This site on ribosome-binding factor A, from Bacteroidota, poses a problem of mixed chemistry. Its middle is greasy: M33, F55, I100, A103 and I106 offer oily surface, with T37 and Y102 alongside. Its edges are charged, with K57 on one side and the acids D97, E104 and E107 on the other. A binder has to cover the grease and still place the right charge opposite each charged residue.

The target sequence, which may be one domain of the protein: MSTIRQNKVARLLQKELSNILQLNTNEWFPGTMVSVTIIRISPDLSFAKVYLSIFGKIEPTDGINIANSHVNEVRGALGKIVGKQLRITPEIAFYLDDSIDYAEEIEALLKK

The binder is a 74-residue miniprotein that meets the target with two helices. Helix 1 carries E10, I14, L15, W18, K21, R24, L25, V28, L29 and K32; helix 2 carries K48, L52, R55, F58, I59, Q62 and R66. At the outset E10 pairs with K57, K21 with E104, R24 with E107 and R55 with D97, while the leucines and their neighbors cover the greasy middle.

The starting design: SDEEQEENEEQIEILREWLRKLNRLERVLKRKLRQLIRNGGPPEEIRKIKRLLRRVRFIKRQVEQRLEMVEAQQ

Computed backbone of the complex, before any changes:
Amino acid sequence: MSTIRQNKVARLLQKELSNILQLNTNEWFPGTMVSVTIIRISPDLSFAKVYLSIFGKIEPTDGINIANSHVNEVRGALGKIVGKQLRITPEIAFYLDDSIDYAEEIEALLKK
Amino acid sequence: SDEEQEENEEQIEILREWLRKLNRLERVLKRKLRQLIRNGGPPEEIRKIKRLLRRVRFIKRQVEQRLEMVEAQQ
């Protein structure tokens, strides 16, 4: 069970990582919408799994690879924003959120 | 420029297509949720569909905000 502190940090990260990715979307993900949907942070707050929903010209798996290729730049920008609030800026890794694919599976089953 | 105009129009069409899909999926998930509640479905499955519906709605709001921004640039 996550703590109150873990939940507060996760909400902070979701907000700030969304802003950072939005500022870089046109450069890093041309023709593509990228959304931060879930943050799962480790109990010691040292590591955050950042889940992305990706839609547009770039295939989702390629989009995750692009996001991870920029992870040092993203973490650097994050540290400048949250450095006064967090003693250590968490390490970041990006993962695909498959919620839309799952919703489509439900749709297909209901059509049967 | 003409190139920027064409890119904006292409982006608008992509966002509208995505929004149509998200609206459709939202309706599907609402129907599934009602069926589960009416039929006394497993609480875990009900919670799962509720989380999924919230996620679809969250993504839909982001698509709407982006669409408004791009349309304002025209």

Every structure and every effect on binding described here is computed, a reasonable guess and not a laboratory measurement. Each candidate is compared with the best design so far, which at first is the starting design. Try to answer each question before reading on.

**Candidate 1: positions 14 and 21**

Is the variant with I to V at position 14 and K to F at position 21 a stronger binder than the best design so far?

Prediction: No, much weaker. The best design so far stays as it is.

Both positions are on helix 1. In the parent, I14 rests on the target's K57, and K21 forms a salt bridge with E104. In the candidate, V14 has only faint contact with G31 and F55, while F21 lies against I100 and E104. W18 picks up M33, but L25 lets go of E107. A likely reason is that phenylalanine has no positive charge to offer E104.

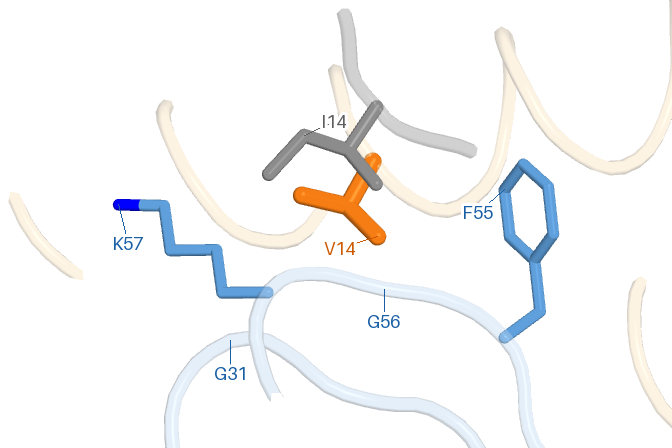
Close-up of I to V at position 14, near the target's G31, F55, G56 and K57, with the old side chain gray, the new one orange and the target's residues blue. The close-ups each come from a single predicted structure, whose polar contacts are dashed; the description keeps to bonds found in a majority of the models.

**Candidate 2: positions 14 and 18**

True or false: relative to the best design so far, I to V at position 14 with W to L at position 18 would favor binding to the target.

Prediction: True; binding is expected to improve. This candidate becomes the best design so far.

V14 now sits against G31 and F55 instead of K57. One turn along helix 1, W18 touched only F55, whereas L18 reaches both M33 and F55. Around them, E10 gains G31, and E17 and K21 gain F55. Leucine is as greasy as this patch asks but less bulky than tryptophan, which may let the neighbors settle closer. The same valine appeared in candidate 1, so it does not by itself doom a design.

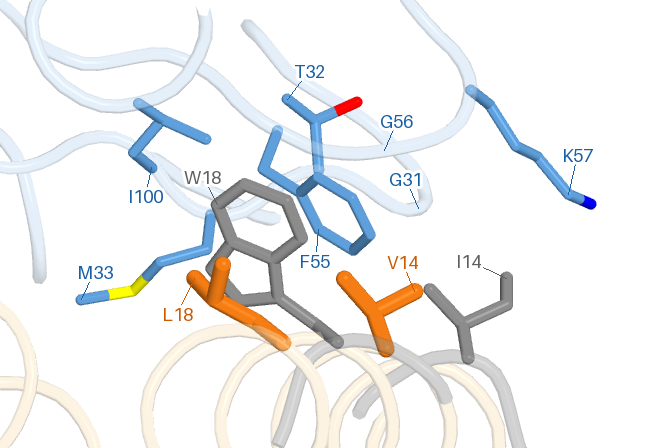
Close-up of I to V at position 14 and W to L at position 18, near the target's G31, M33, F55 and K57.

**Candidate 3: positions 18, 22 and 66**

What do L to Q at position 18, L to A at position 22 and R to Q at position 66 do to binding?

Prediction: They weaken it greatly. The best design so far is kept.

On helix 1, L18 covers M33 and F55, but Q18 keeps only F55. L22 rests on I100, and A22 has no lasting contact with the target. On helix 2, R66 has a hydrogen bond to Q22 and touches Q22 and M33; Q66 keeps the touch but not the bond. E10, E17 and L29 each lose a contact too, though L25 gains I100. The probable cause is lost greasy surface on helix 1, but the three replacements cannot be separated.

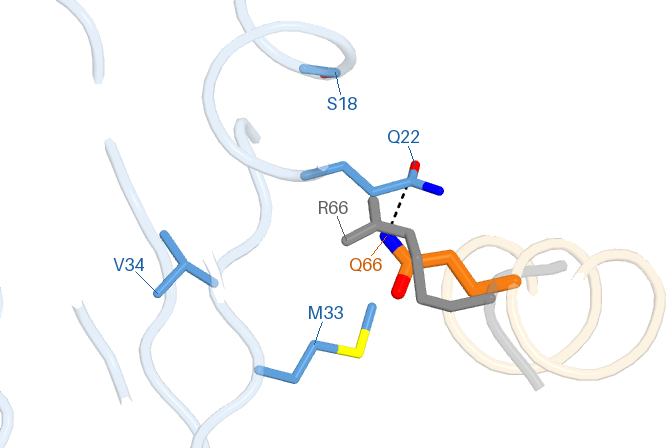
Close-up of R to Q at position 66, near the target's Q22 and M33.

**Candidate 4: positions 58 and 62**

Is the variant with F to S at position 58 and Q to V at position 62 a stronger binder than the best design so far?

Prediction: No, much weaker. The best design so far does not change.

Both residues are on helix 2, facing the target's strand residues. F58 rests on T37, but S58 has no lasting contact. Q62 has hydrogen bonds to S35 and to the backbone of V36; V62 gives these up and lies against M33 instead. V14 also loses G31, and R55 loses T37. Serine is probably too small and too polar to replace phenylalanine, though the loss at 62 may share the blame.

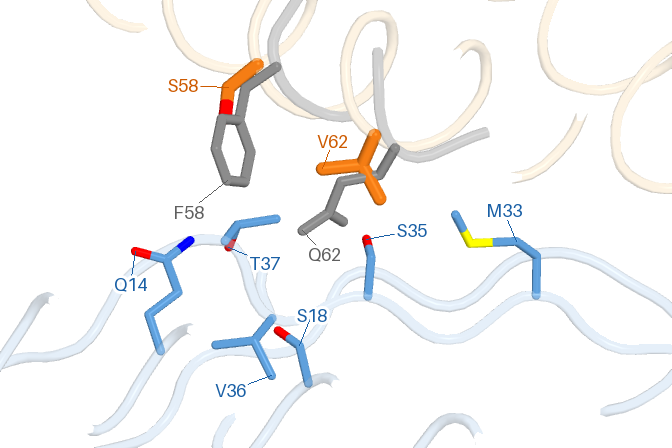
Close-up of Q to V at position 62 and F to S at position 58, near the target's M33, S35, V36 and T37.

**Candidate 5: positions 10 and 58**

True or false: relative to the best design so far, E to S at position 10 with F to Y at position 58 would favor binding to the target.

Prediction: False; binding would be about the same. The best design so far stays in place.

At the start of helix 1, E10 touches G31 and pairs with K57, and S10 does neither. On helix 2, Y58 stays on T37 and adds hydrogen bonds to Q14 and to the backbone of V36. Meanwhile Q62 loses its bonds to S35 and V36, and V14 loses G31. Tyrosine keeps the aromatic ring and adds a polar group, which may offset what is lost elsewhere.

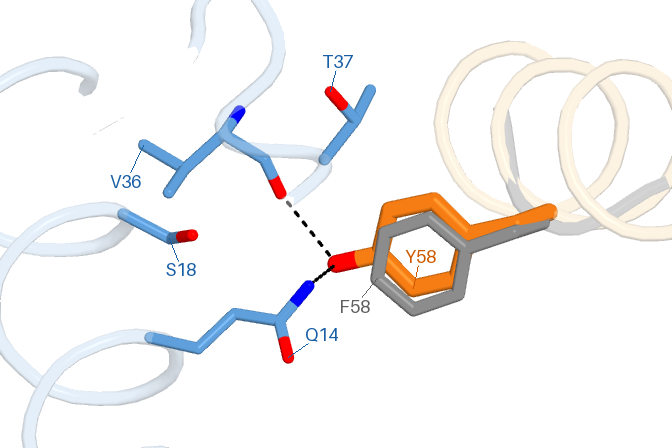
Close-up of F to Y at position 58, near the target's Q14, V36 and T37.

**Candidate 6: positions 22 and 25**

What do L to V at position 22 and L to F at position 25 do to binding?

Prediction: They weaken it greatly. The best design so far carries on unchanged.

Both positions are in the middle of helix 1. L22 sits on I100, while V22 only grazes it. F25 holds the same three residues that L25 did: A103, E104 and E107. Elsewhere, K21 stops touching E104, K32 loses I106 and Q62 loses its hydrogen bond to S35. Valine is shorter than leucine, so a poorer hold on I100 is one plausible reason, but this pair alone cannot say which replacement matters.

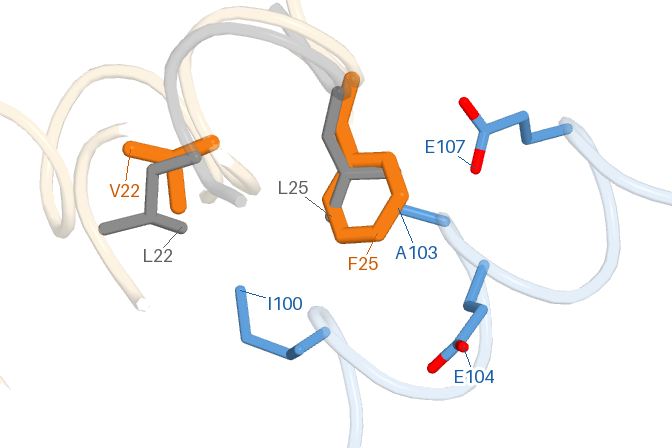
Close-up of L to F at position 25 and L to V at position 22, near the target's I100, A103, E104 and E107.

**Candidate 7: positions 17 and 25**

Is the variant with E to D at position 17 and L to E at position 25 a stronger binder than the best design so far?

Prediction: No, much weaker. The best design so far is retained.

In the parent, E17 lies against F55, and L25 covers A103, E104 and E107. The candidate's placement on the target is too uncertain for its new contacts to be read. E to D keeps the charge and only shortens the side chain. L to E swaps a greasy residue for an acid beside two target acids, so repulsion there is the likelier trouble.

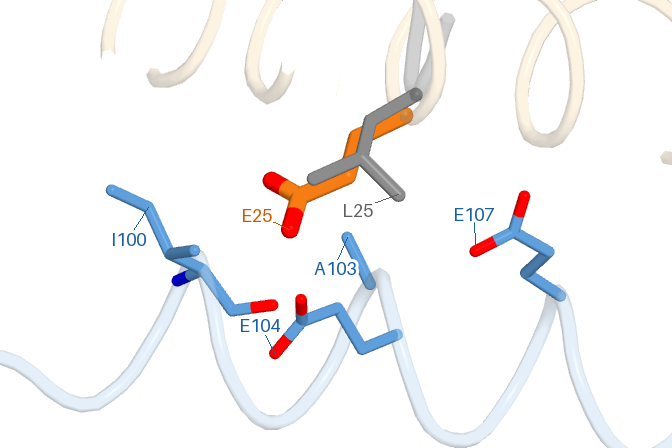
Close-up of L to E at position 25, laid onto the earlier design's pose, near the target's I100, A103, E104 and E107.

**Candidate 8: positions 7, 21 and 58**

True or false: relative to the best design so far, E to Q at position 7, K to N at position 21 and F to R at position 58 would favor binding to the target.

Prediction: False; they would disfavor it strongly. The best design so far remains.

Before the change, E7 has only a faint touch on N26, K21 lies on F55 and pairs with E104, and F58 rests on T37. Again the modelled placement is too unsure to give new contacts. Two of the losses look costly: N21 has no charge for E104, and R58 puts a charge where a greasy ring sat. Which of them counts more is left open.

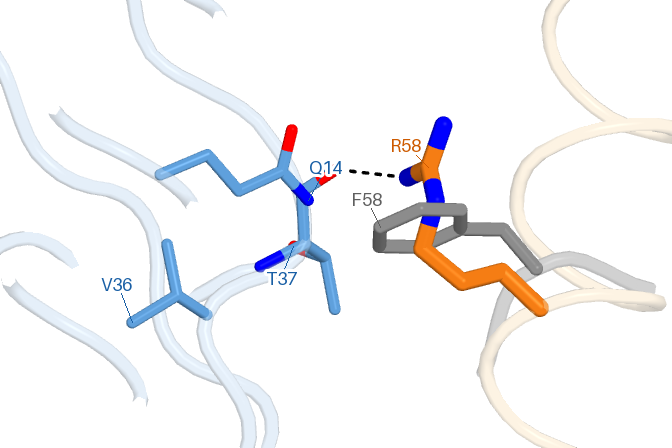
Close-up of F to R at position 58, near the target's Q14, V36 and T37.

**Candidate 9: positions 10 and 31**

What do E to Y at position 10 and R to D at position 31 do to binding?

Prediction: They weaken it. The best design so far holds its place.

Y10 touches G31 and K57 but cannot form the salt bridge E10 had with K57. Farther along helix 1, R31 only brushes L110, and D31 has no lasting contact. V14 loses G31 and K32 loses I106. The missing salt bridge is not a full explanation, because candidate 5 lost it too and was predicted to hold steady. The contacts leave the cause unsettled.

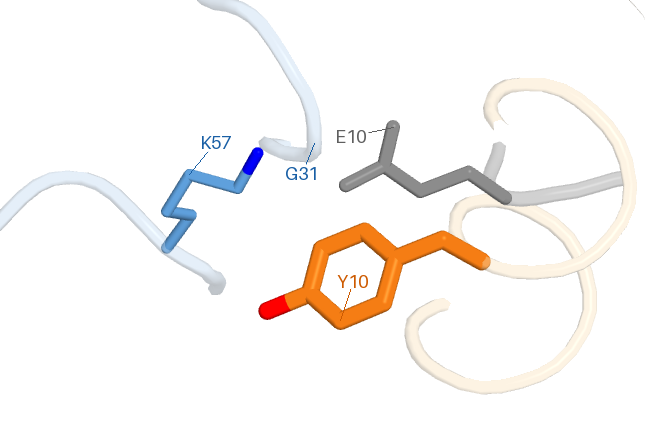
Close-up of E to Y at position 10, near the target's G31 and K57.

**Candidate 10: positions 11, 32 and 63**

Is the variant with Q to M at position 11, K to A at position 32 and V to T at position 63 a stronger binder than the best design so far?

Prediction: Yes, stronger. This candidate becomes the best design so far.

On helix 1, Q11 has only a slight touch on N26, while M11 covers G31, T32 and M33. At the other end of that helix, K32 rests on I106 and L110, and A32 just skims them. On helix 2, V63 sits on M33, and T63 hardly reaches it. R24 gains a salt bridge with E104 and M69 gains Q22, while E10 and V14 lose G31 and K21 loses its packing on E104. Methionine's long, greasy side chain suits this surface and is a likely contributor, but the three replacements came together.

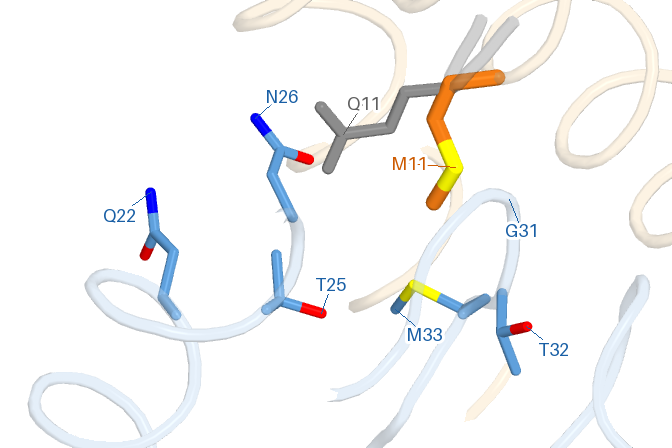
Close-up of Q to M at position 11, near the target's N26, G31, T32 and M33.

**Candidate 11: positions 25 and 58**

True or false: relative to the best design so far, L to F at position 25 with F to L at position 58 would favor binding to the target.

Prediction: False; binding would be about the same. The best design so far is not replaced.

F25 covers A103, E104 and E107 just as L25 did, and L58 rests on T37 just as F58 did. Greasy for greasy is probably why little changes. Q62 and I59 gain S35, and Q62 also bonds to the backbone of V36, while L22 loses I100 and R24 loses its salt bridge with E104. Since F25 is tolerated here, suspicion in candidate 6 shifts toward V22, though the surroundings differ.

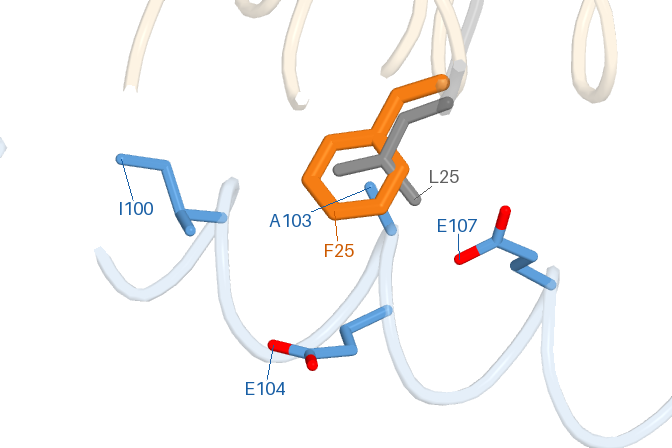
Close-up of L to F at position 25, near the target's I100, A103, E104 and E107.

**Candidate 12: positions 31 and 69**

What do R to T at position 31 and M to R at position 69 do to binding?

Prediction: Nothing notable; binding holds steady. The best design so far stands.

Position 31 has no lasting contact with the target before or after. Near the end of helix 2, M69 lies against Q22, and R69 forms a hydrogen bond to it instead. R66 gains a hydrogen bond to N26. Q22 is polar, so it can plausibly accept either kind of partner.

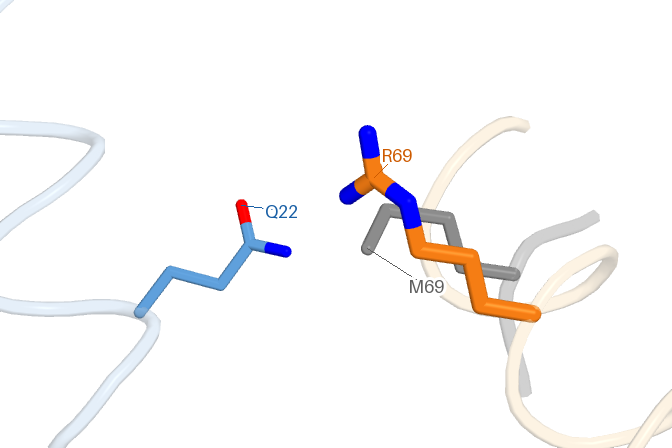
Close-up of M to R at position 69, near the target's Q22.

**Candidate 13: positions 31, 66 and 69**

Is the variant with R to T at position 31, R to M at position 66 and M to R at position 69 a stronger binder than the best design so far?

Prediction: No, equivalent. The best design so far is unchanged.

This is candidate 12 plus one replacement on helix 2. R66 touches T25 and M33, while M66 touches Q22 and M33. R69 again bonds to Q22, and V28 gains I106. Methionine and arginine are both long enough to reach M33, which may be why the swap costs nothing noticeable.

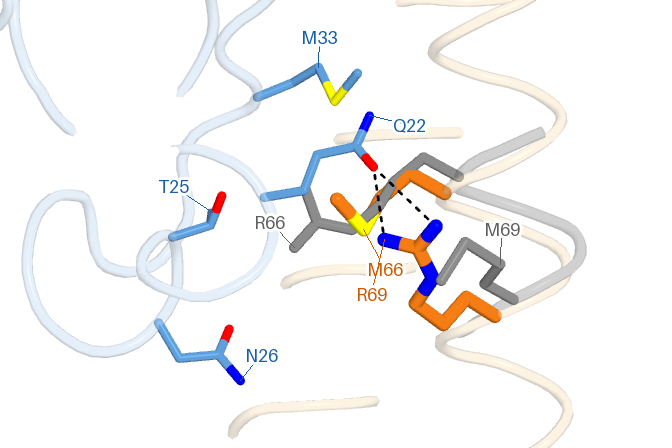
Close-up of R to M at position 66 and M to R at position 69, near the target's Q22, T25 and M33.

**Candidate 14: positions 11, 21 and 52**

True or false: relative to the best design so far, M to E at position 11, K to S at position 21 and L to A at position 52 would favor binding to the target.

Prediction: False; they would disfavor it. The best design so far keeps its place.

M11 covers G31, T32 and M33, but E11 only skims N26. K21 loses both F55 and its salt bridge with E104. On helix 2, L52 spans S99, Y102 and A103, and A52 keeps only Y102. V28, K48 and I49 gain small contacts, while R24 loses its pairing with E104. Lost greasy surface and lost positive charge both fit the result, and no single replacement can be blamed.

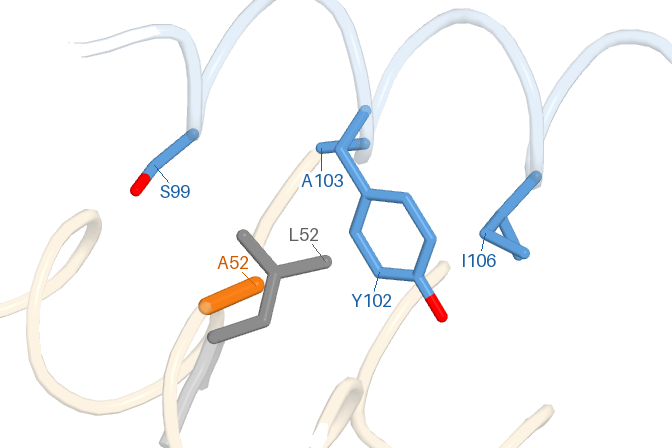
Close-up of L to A at position 52, near the target's S99, Y102 and A103.

**Candidate 15: positions 15, 58 and 69**

What do L to S at position 15, F to I at position 58 and M to R at position 69 do to binding?

Prediction: Nothing notable; binding holds about level. The best design so far remains in force.

S15 has only a weak touch on M33, where L15 sat firmly. I58 stays on T37, and R69 bonds to Q22. M11 loses G31, T32 and M33, while E10 gains G31, and I59 and Q62 gain S35. The steady result at 58 fits one greasy side chain standing in for another, but the contacts do not explain why the losses at 11 and 15 cost so little.

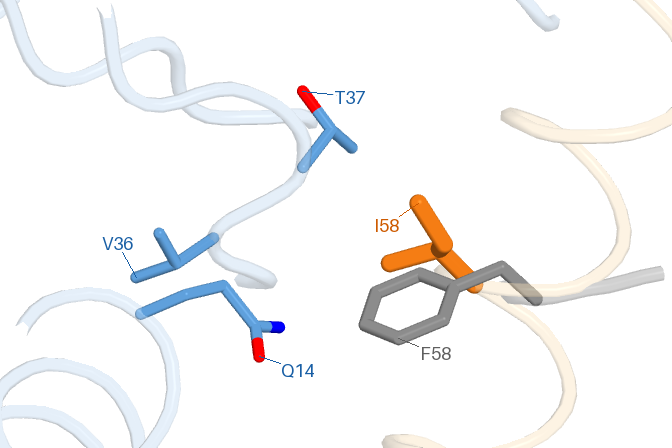
Close-up of F to I at position 58, near the target's Q14, V36 and T37.

**Candidate 16: positions 24 and 58**

Is the variant with R to N at position 24 and F to W at position 58 a stronger binder than the best design so far?

Prediction: No, equivalent. The best design so far goes forward as before.

R24 pairs with E104 and E107, and N24 only grazes A103 and E107. W58 keeps T37, adds Q14 and forms a hydrogen bond to the backbone of V36. K21 gains I100 and a salt bridge with D101, while L25 loses E104 and E107 and L52 loses S99. The new contacts of tryptophan and K21 may make up for the charge lost at 24.

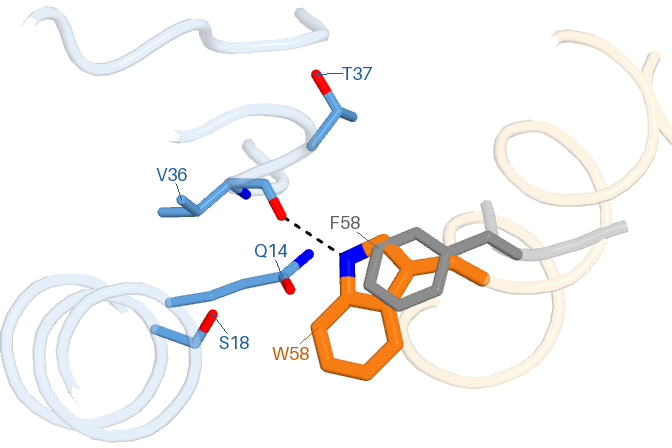
Close-up of F to W at position 58, near the target's Q14, V36 and T37.

**Candidate 17: positions 51, 69 and 73**

True or false: relative to the best design so far, R to S at position 51, M to Q at position 69 and Q to L at position 73 would favor binding to the target.

Prediction: False; binding would be about the same. The best design so far is kept.

Positions 51 and 73, both on helix 2, have no lasting contact with the target before or after. Q69 forms a hydrogen bond to Q22 where M69 lay against it. R55 trades its packing on S99 for a hydrogen bond, and V28 gains I106. Replacements that leave the interface nearly intact would be expected to change little.

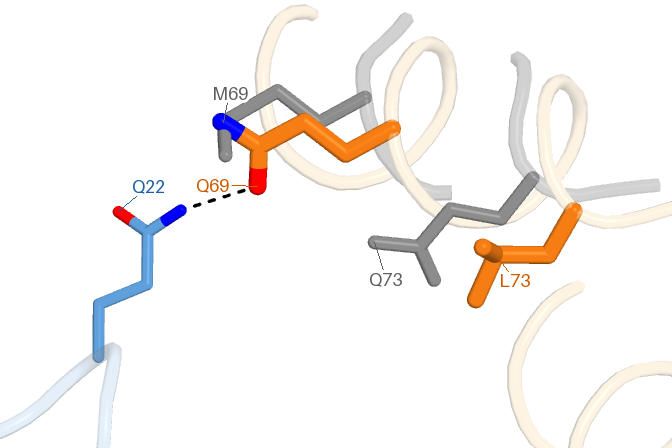
Close-up of M to Q at position 69 and Q to L at position 73, near the target's Q22.

**What this target wants from a binder**

The overall best is candidate 10, which carries V14, L18, M11, A32 and T63. It is predicted to bind far better than the starting design.

The final design: SDEEQEENEEMIEVLRELLRKLNRLERVLKRALRQLIRNGGPPEEIRKIKRLLRRVRFIKRQTEQRLEMVEAQQ

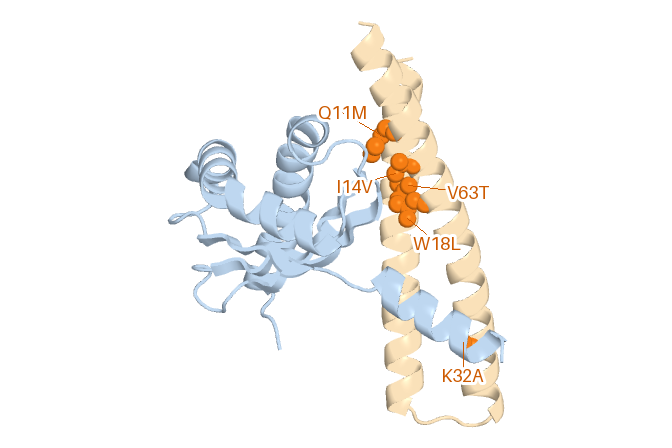
The whole final complex, with the target pale blue, the binder pale orange and the side chains that differ from the start shown as orange spheres.

The predictions favor a greasy stripe along helix 1. M11, V14, L15 and L18 cover G31, T32, M33 and F55, while L22, L25 and L29 cover I100, A103 and I106. Leucine at 18 was in a winning candidate and glutamine in a losing one. Position 25 accepts phenylalanine in one pairing, but glutamate there came with a steep predicted loss. Position 22 seems to want leucine, though neither smaller residue was tried alone. Serine at 15 was tolerated in the company it kept.

Position 21 favors lysine, beside E104: phenylalanine, asparagine and serine all came with predicted losses, always alongside other replacements. The salt bridges from positions 10 and 24 look more expendable, since E to S and R to N each appeared in a candidate that held steady.

On helix 2, position 58 wants a sizable greasy or aromatic side chain against T37. Tyrosine, leucine, isoleucine and tryptophan all held level, while serine and arginine appeared in much weaker candidates. L52 is worth keeping over S99, Y102 and A103, with the caution that alanine was tested only in a group. Position 69 is forgiving, as methionine, arginine and glutamine all suit Q22.

The things to avoid, then, are acids beside E104 and E107, small or polar residues in the greasy stripe, and the loss of positive charge at 21. Positions that do not touch the target, such as 51 and 73, offer little to gain.